# Reading a Three-Helix Patch: Lessons from One Minibinder

We start with a small helical binder of 64 residues, built against the group II intron maturase-specific domain-containing protein from Gammaproteobacteria. Maturases of this family help group II introns splice.

Target sequence: MKRFKTRIKELTRRTTGRSLEQLIQPLKRYLTGWKSYYRLNQWSSLMRGLSRWIRRRLRSILWKQWKTGSKRYKELRSRGISKALAAQTVGSCHKQWRISYSPALNIALPNRLFTGLGLPELQAGDD

Starting binder sequence: SYEEDRKELDKLEKQFFELFDFLDKQKKNKKADKKKVDEAKEALEYLWRIFKELRKEFEEDVAQ

This is the structural model for those sequences.
Amino acid sequence: MKRFKTRIKELTRRTTGRSLEQLIQPLKRYLTGWKSYYRLNQWSSLMRGLSRWIRRRLRSILWKQWKTGSKRYKELRSRGISKALAAQTVGSCHKQWRISYSPALNIALPNRLFTGLGLPELQAGDD
Amino acid sequence: SYEEDRKELDKLEKQFFELFDFLDKQKKNKKADKKKVDEAKEALEYLWRIFKELRKEFEEDVAQ
Repeated sequence: MKRFKTRIKELTRRTTGRSLEQLIQPLKRYLTGWKSYYRLNQWSSLMRGLSRWIRRRLRSILWKQWKTGSKRYKELRSRGISKALAAQTVGSCHKQWRISYSPALNIALPNRLFTGLGLPELQAGDD
Repeated sequence: SYEEDRKELDKLEKQFFELFDFLDKQKKNKKADKKKVDEAKEALEYLWRIFKELRKEFEEDVAQ
């Protein structure tokens, strides 16, 4: 239990200077271990929903790690965001939760980035 | 919108409780591998704490 609580703190700490891979890799271990034992419909639905929210948090963490408007602008531009949209996003002053919604962050840090690092992908097909 | 996000988070929370309830039932199932049920519950508890942190951040953002 003590190790479990410490791991949660480490994985969700906003102020750590961790790379995206370092944030995802411990989550991957827990997510895949559980899935291999239970393949219930409820597990699949939970994993899809939670993965969406984990991606939003990871985007928020990266935004915080970039810190400065200059770094944020540069990172958005390098990921194909137009000058106008990158400037608008950097200047918005939205809170971290709200900024994770921004079109710029979702385009710059797409779902496939996180899936490629091992986070479960959203699946079409459960009614 | 914050309204849609709240509804989705409420749905996820309900799903967590349903899975905890399922695992509790599996502990009573003599055919279930008790060690694997305990490992699954530990994993679910870990995910639950991540979810609670996400929910807390959402509620703080809404309140500001």

How does the starting design sit? Two binder helices lie across a largely helical face of the target. On helix 1, L9 and L12 meet the target's W53, F16 meets L46, and L19 reaches W43 and L46. The acids D5 and E8 form salt bridges with the target's R56 and R52. On helix 2, Y46 and L47 cover L27, Y30 and L31, while L54, E57 and F58 run along W53, R57 and W97. So the target offers grease and aromatic rings, edged with positive charge.

One caution before we begin: every structure and every effect below is computed, and no experiment has confirmed any of it. Each round tests its replacements on the current lead, which for now is the starting design.

## D5G, F16H, Y46I and F51I

Do these four replacements together make the binder stick better? D5 and F16 sit on helix 1, Y46 and F51 on helix 2.

No, binding is predicted to become far worse, and the current lead stays. Before the change, D5 pairs with the target's R56, F16 rests on L46, Y46 covers L27 and Y30, and F51 covers L50. Afterwards the model settles on no trustworthy arrangement, so we cannot read new contacts. D5G probably hurts by removing a negative charge that faces an arginine, though four changes share the blame.

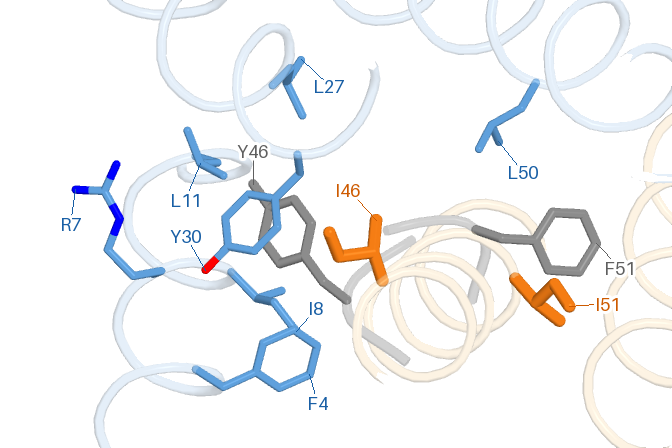
Close-up of Y46I and F51I, with the variant laid onto the earlier design's pose; old side chains are gray, new ones orange, and target residues, including L27, Y30 and L50, blue. These views use one predicted model apiece and draw its polar contacts as dashes; the text follows the consensus of the predictions, so the two can differ.

## E8Y, Q26L and F58I

Should we expect this trio to leave binding intact, or to change it? E8 and Q26 are on helix 1, F58 on helix 2.

Expect a change, and a large one for the worse, by prediction. The lead stays. E8 has been holding the target's R52 through a salt bridge and hydrogen bonding to W53; F58 has been lying on W97; Q26 has had no steady contact. The new pose is too uncertain to interpret. A likely cost is the charge lost in E8Y, since tyrosine cannot form a salt bridge with R52.

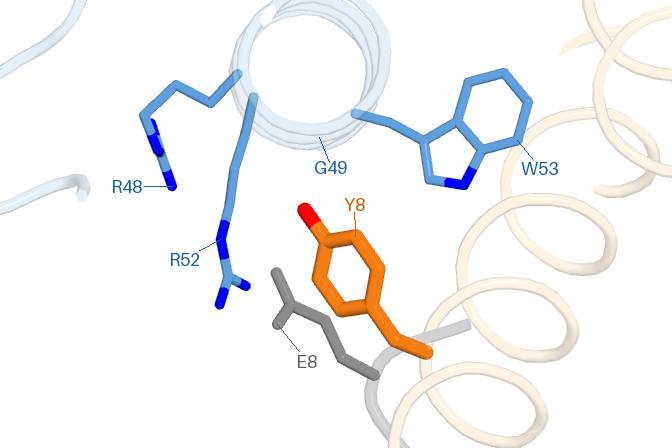
Close-up of E8Y beside target residues R48, G49, R52 and W53.

## L12M and F16L

Would this variant bind better or worse than the current lead? Both positions are on helix 1, and both replacements stay hydrophobic.

Far worse than the lead, the model predicts, so nothing carries forward. L12 originally nestles against the target's G49 and W53, and F16 against L46. No reliable pose replaces that arrangement. Perhaps F16L matters because it gives up an aromatic ring, but the pair is never separated.

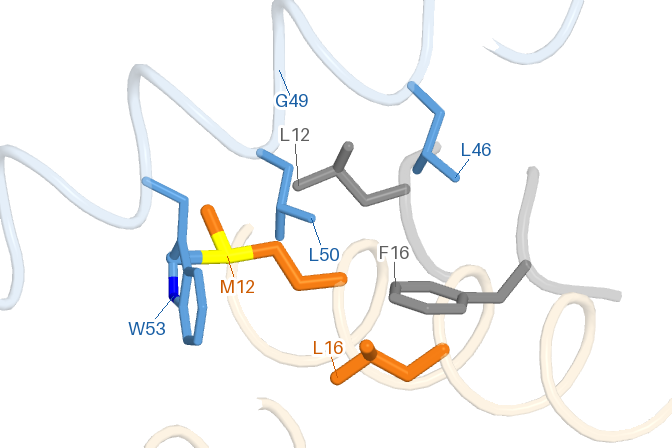
Close-up of L12M and F16L near target residues L46, G49, L50 and W53.

## Q15R and L19M

What is the verdict on these two helix 1 replacements, one bringing in a positive charge and the other exchanging one greasy side chain for another?

Unfavorable: binding is predicted to be weaker, and the lead holds. Q15 had a hydrogen bond to the target's S45 and contact with L46; R15 keeps only a faint touch on both. M19 does well by contrast, keeping W43 and L46 and adding Q42. Elsewhere, L47 loses W43 and F51 loses L50. A reasonable inference is that another positive charge is unwelcome on a target so rich in arginine and lysine.

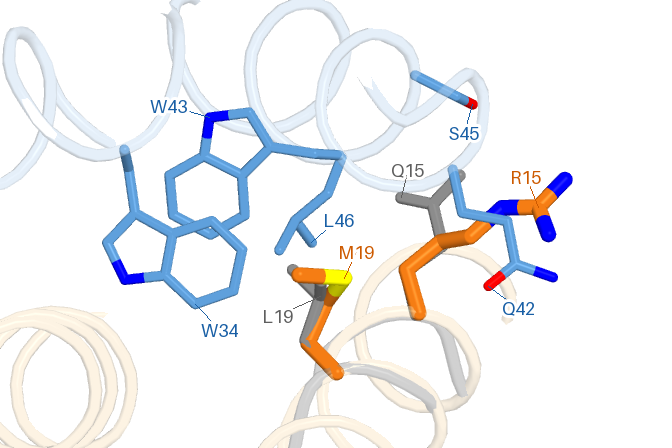
Close-up of L19M and Q15R, with the old binder laid onto the new pose, near target residues W34, Q42, W43, S45 and L46.

## I50R and Q64V

Does it help to put arginine at position 50 of helix 2 and valine at 64, in the tail?

No, it is predicted to make binding far worse, and the lead is unchanged. I50 only grazes the target's L27, while Q64 uses its own backbone to hydrogen bond with K95. The variant gives no dependable pose. I50R plausibly does harm by setting a charged side chain beside a greasy one. Q64V is harder to judge, because the original bond did not come from the side chain.

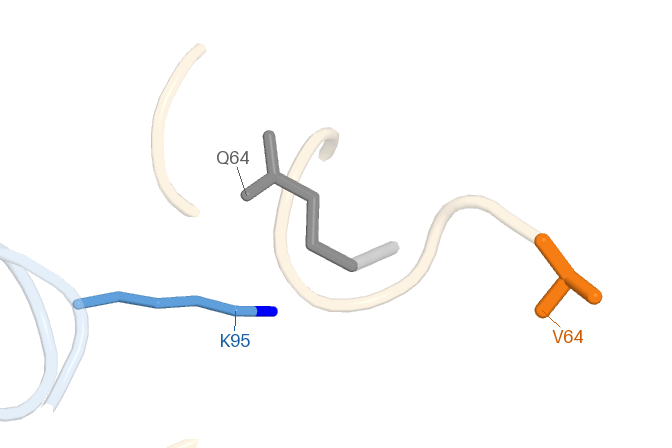
Close-up of Q64V, with the variant laid onto the earlier design's pose, beside target residue K95.

## A43S and F51Y

Do these replacements leave binding intact, or change it? Both are on helix 2, and each adds a hydroxyl group.

They change it for the better, by prediction, and both become part of the current lead. Yet the contacts give a thin explanation. A43 had rested on the target's Y30, whereas S43 meets W34; F51 had covered L50, whereas Y51 only brushes it. We may say that slightly more polar side chains are tolerated here, but not which one helps.

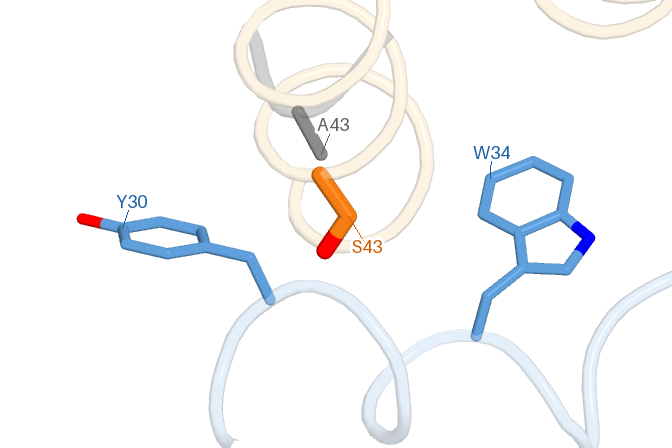
Close-up of A43S beside target residues Y30 and W34.

## L9M, L44V and Q64E

Against the new lead, would this variant bind better or worse? L9 is on helix 1, L44 on helix 2, and Q64 in the tail.

Worse than the lead, the model expects, so we keep the lead. Locally, the contacts look healthy: M9 keeps the target's W53 and adds W97, V44 settles on W43, and E64 lies against K95. The losses come on helix 1, where L19 leaves L46, L23 leaves W34, and F22 trades R39 for L40. Those losses may matter, but the contacts do not say which replacement causes them.

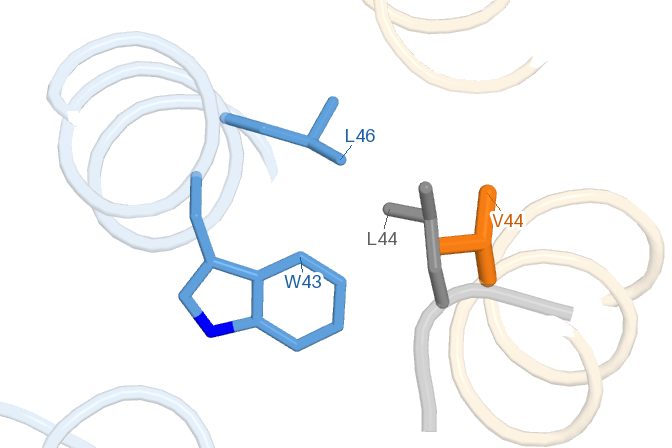
Close-up of L44V beside target residues W43 and L46.

## Y2D, F16V and D61W

What is the verdict when Y2 and F16 on helix 1 and D61 on helix 2 all change?

Unfavorable, and strongly so: much weaker binding is predicted, and the lead stays. Y2 had met the target's R98, F16 had met L46, and D61 had rested on K95 and W97. No confident arrangement follows. One likely cost is D61W, which removes a negative charge close to a lysine.

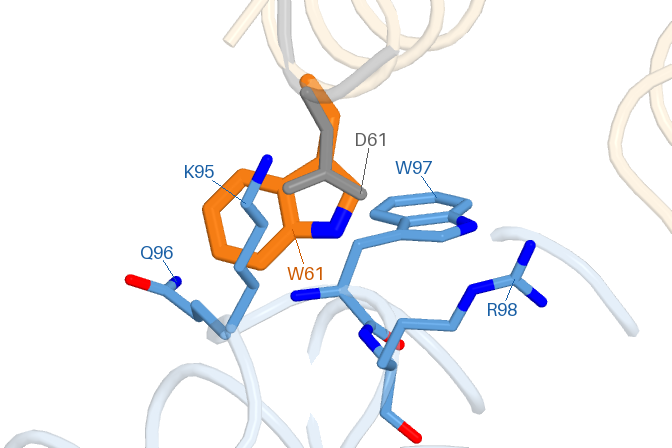
Close-up of D61W, with the variant laid onto the earlier design's pose, near target residues K95, Q96, W97 and R98.

## A40I and L54F

Can two larger hydrophobic side chains on helix 2 make the binder hold on better?

No, they are predicted to make binding worse, and the lead remains. The surprise is that both gain contacts. I40 exchanges the target's W34 for Y38 and W43 while keeping Y37, and F54 adds I54 to W53 and R57. Meanwhile L12 slips off L50 and L23 off W34. Perhaps the added bulk disturbs the fit elsewhere; more local contact is not automatically better binding.

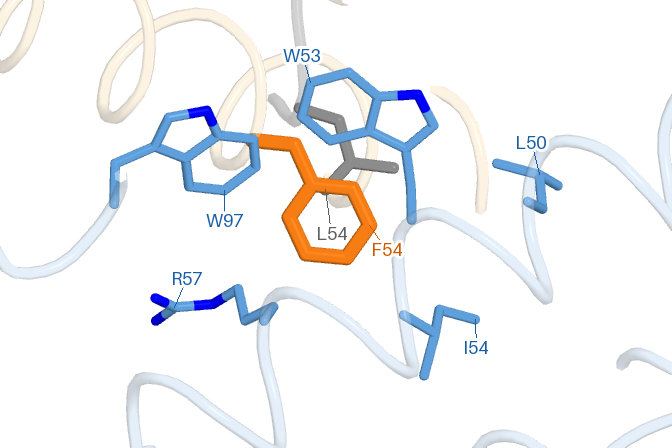
Close-up of L54F near target residues L50, W53, I54, R57 and W97.

## E8T, L9I and I50L

Is binding left intact when E8 and L9 on helix 1 and I50 on helix 2 are replaced?

It changes, for the worse, according to the prediction. The lead survives. I9 still covers the target's W53 and L50 still covers I54, so those exchanges look quiet. E8 is different: it had salt bridges with R52 and R56, and T8 barely reaches R52 and W53. Losing that negative charge is the plainest candidate for the setback, even though D61 gains a hydrogen bond to the backbone of R98.

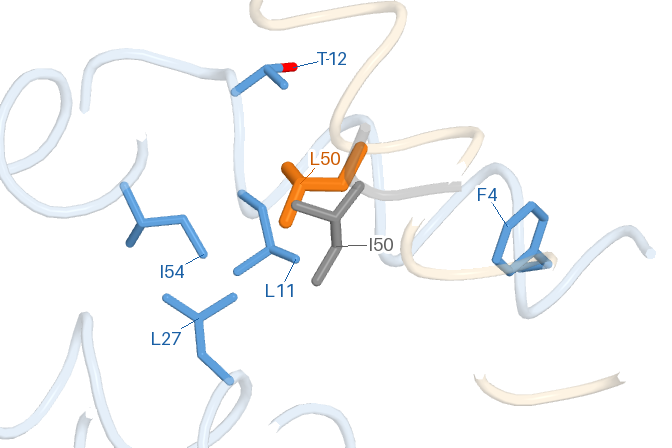
Close-up of I50L near target residues F4, L11, T12, L27 and I54.

## Q15E and F58W

Would this variant outdo the current lead or fall behind it? Q15 on helix 1 becomes acidic, and F58 on helix 2 becomes a larger aromatic.

Neither; predicted binding is about the same, and the lead is not replaced. E15 keeps its hydrogen bond to the target's S45 and its contact with L46, and adds a hydrogen bond to L46's backbone. W58 still lies on W53 and W97. The pose shifts, but aromatic character at 58 is preserved, which may be why little is lost.

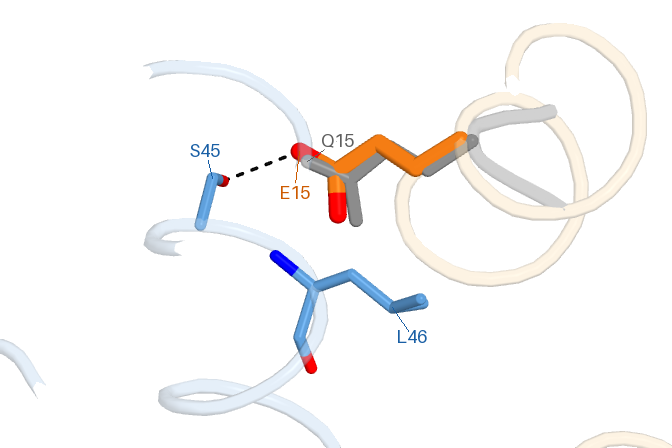
Close-up of Q15E, with the old binder laid onto the new pose, beside target residues S45 and L46.

## K36Q, F58Y and Q64F

What is the verdict on three replacements at helix 2 and the tail?

Unfavorable: far weaker binding is predicted, and the lead stays. K36 had rested on the target's Y37, F58 on W53 and W97, and Q64 had just grazed K95. The new pose cannot be trusted in detail. F58Y may hurt by adding a polar group where phenylalanine faces two tryptophans, but it has two companions.

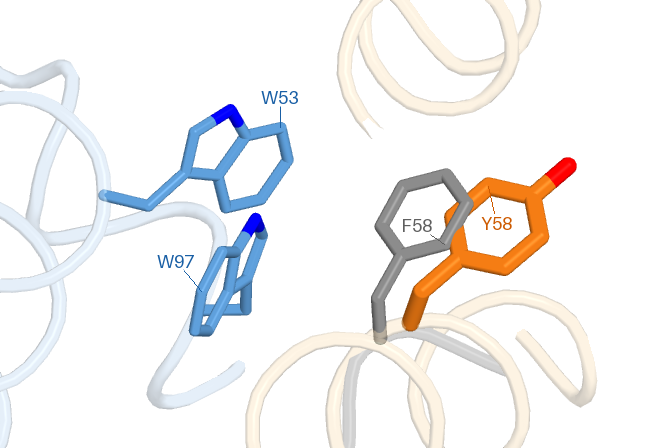
Close-up of F58Y, with the variant laid onto the earlier design's pose, beside target residues W53 and W97.

## Y2W, E8Y, A32L and D61E

Does this set make the binder stick better? Y2 and E8 are on helix 1, A32 in the loop between helices, and D61 on helix 2.

No, binding is predicted to be worse, so the lead stands. D61E looks attractive: E61 forms a salt bridge with the target's R57 and stays against W97. But Y8 gives up E8's salt bridges with R52 and R56, W2 only skims W97 and R98, and L32 finds no steady partner. The lost charge at position 8 probably outweighs the gain at 61.

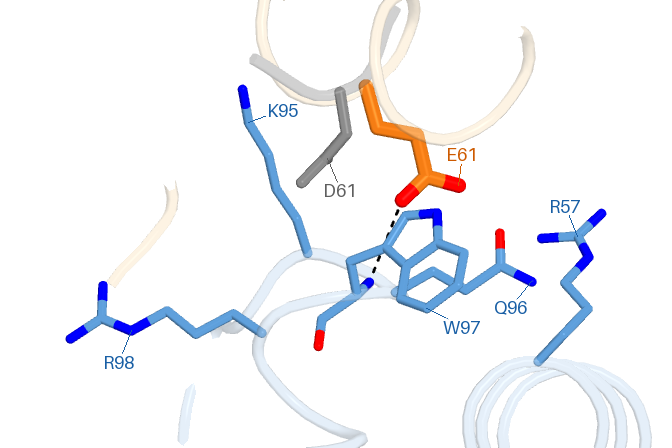
Close-up of D61E near target residues R57, K95, Q96, W97 and R98.

## L12I, Q15E, Y46G and D61E

Do these four leave binding intact or change it? The first two are on helix 1, the others on helix 2.

They change it for the better, the model predicts, and all four join the current lead. I12 keeps the target's G49, L50 and W53. E15 holds S45 and L46, and E61 forms a salt bridge with R57. G46 gives up most of Y46's contact with F4, L27 and Y30, yet the whole still improves. The pose shifts, and F16 and Y51 now rest on L50. Added negative charge facing a positive target is a sensible inference, but no single replacement earns the credit.

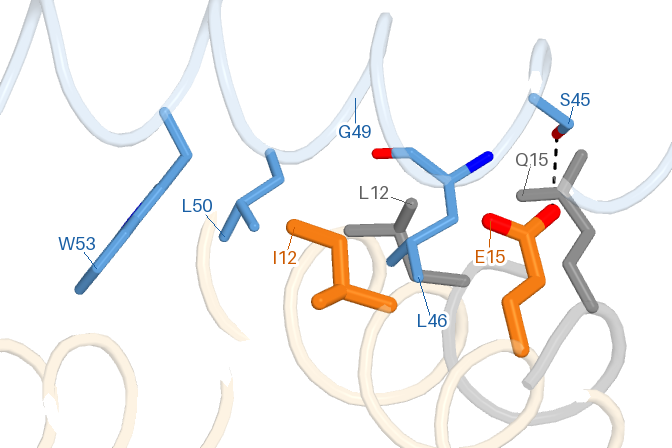
Close-up of L12I and Q15E near target residues S45, L46, G49, L50 and W53.

## Y2Q, K36Q and E53R

Against this updated lead, is the variant better or worse? Y2 is on helix 1; K36 and E53 are on helix 2.

Far worse, by prediction, so the lead stays. The visible contacts explain little of so large a drop. Q2 still meets the target's W97, Q36 brushes Y38 instead of Y37, and R53 brushes K9 where E53 had brushed L11. Turning a negative side chain positive near a lysine is the likeliest problem.

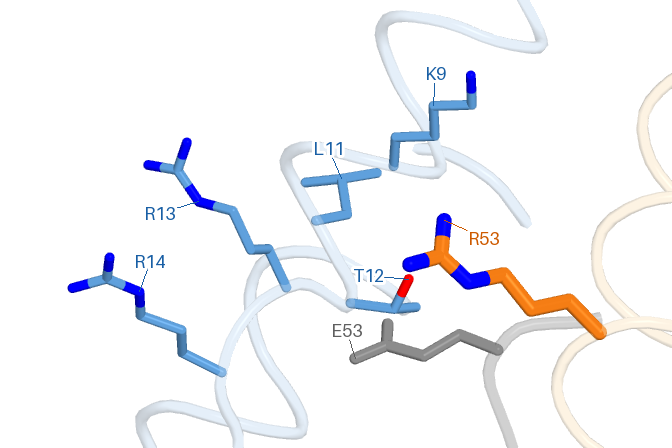
Close-up of E53R near target residues K9, L11, T12, R13 and R14.

## F17Y, E53S and R55K

What is the verdict on F17Y in helix 1 with E53S and R55K in helix 2?

Favorable: stronger binding is predicted, and all three enter the lead. S53 hydrogen bonds to the backbone of the target's T12, where E53 had only brushed L11. Nearby, binder E57 gains a salt bridge with R14 and hydrogen bonds to T15. Y17 has no steady target contact, and K55 touches W53 as faintly as R55 did. A small polar side chain at 53 seems to suit this edge, though the three arrive together.

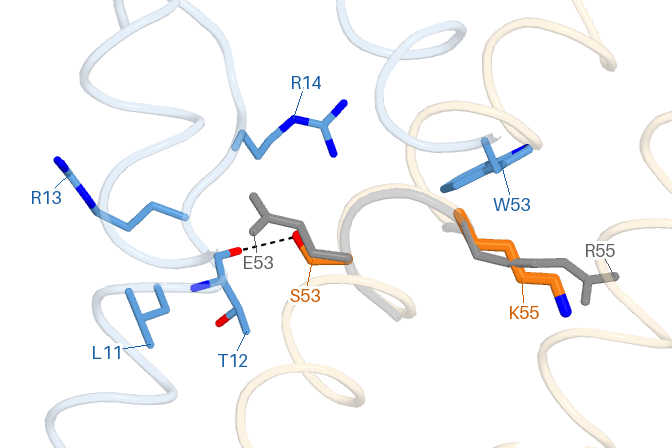
Close-up of E53S and R55K near target residues L11, T12, R13, R14 and W53.

## The design that remains

With no rounds left, the current lead is the best overall, and it is predicted to bind far better than the starting design.

Final binder sequence: SYEEDRKELDKIEKEFYELFDFLDKQKKNKKADKKKVDEAKESLEGLWRIYKSLKKEFEEEVAQ

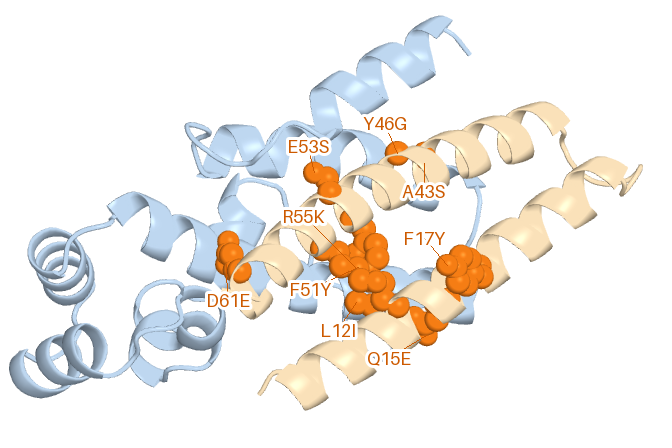
The whole final complex, with the target pale blue, the binder pale orange, and the side chains that differ from the start shown as orange spheres.

## What does this target want from a binder?

First, the predictions favor a greasy core. Binder L9, I12, F16 and L19 on helix 1, with L47, I50, L54 and F58 on helix 2, cover the target's W43, L46, L50, W53 and their neighbors. Keep phenylalanine at 16: every set that replaces it fares far worse, though never alone. At 58, tryptophan looks tolerable, while the sets with isoleucine or tyrosine fall badly. At 12, isoleucine appears in a winning set and methionine in a losing one. Arginine at 50 looks risky.

Second, they favor acids facing the target's arginines. D5 and E8 address R52 and R56, E57 and E60 address R14, and E61 addresses R57 and K64. Every set that removes the acid at 8 loses ground. Glutamate at 15 and 61 looks promising, but D61E also appears in a losing set, so its company matters.

Third, they favor restraint. Serine at 53 suits the edge near T12 better than arginine seems to, and glycine at 46 is acceptable within its set. Avoid adding positive charge at the interface, and be wary of bulk at 40 and 54, even when it wins new contacts. Since every round combines replacements, the natural next question is what each one does alone.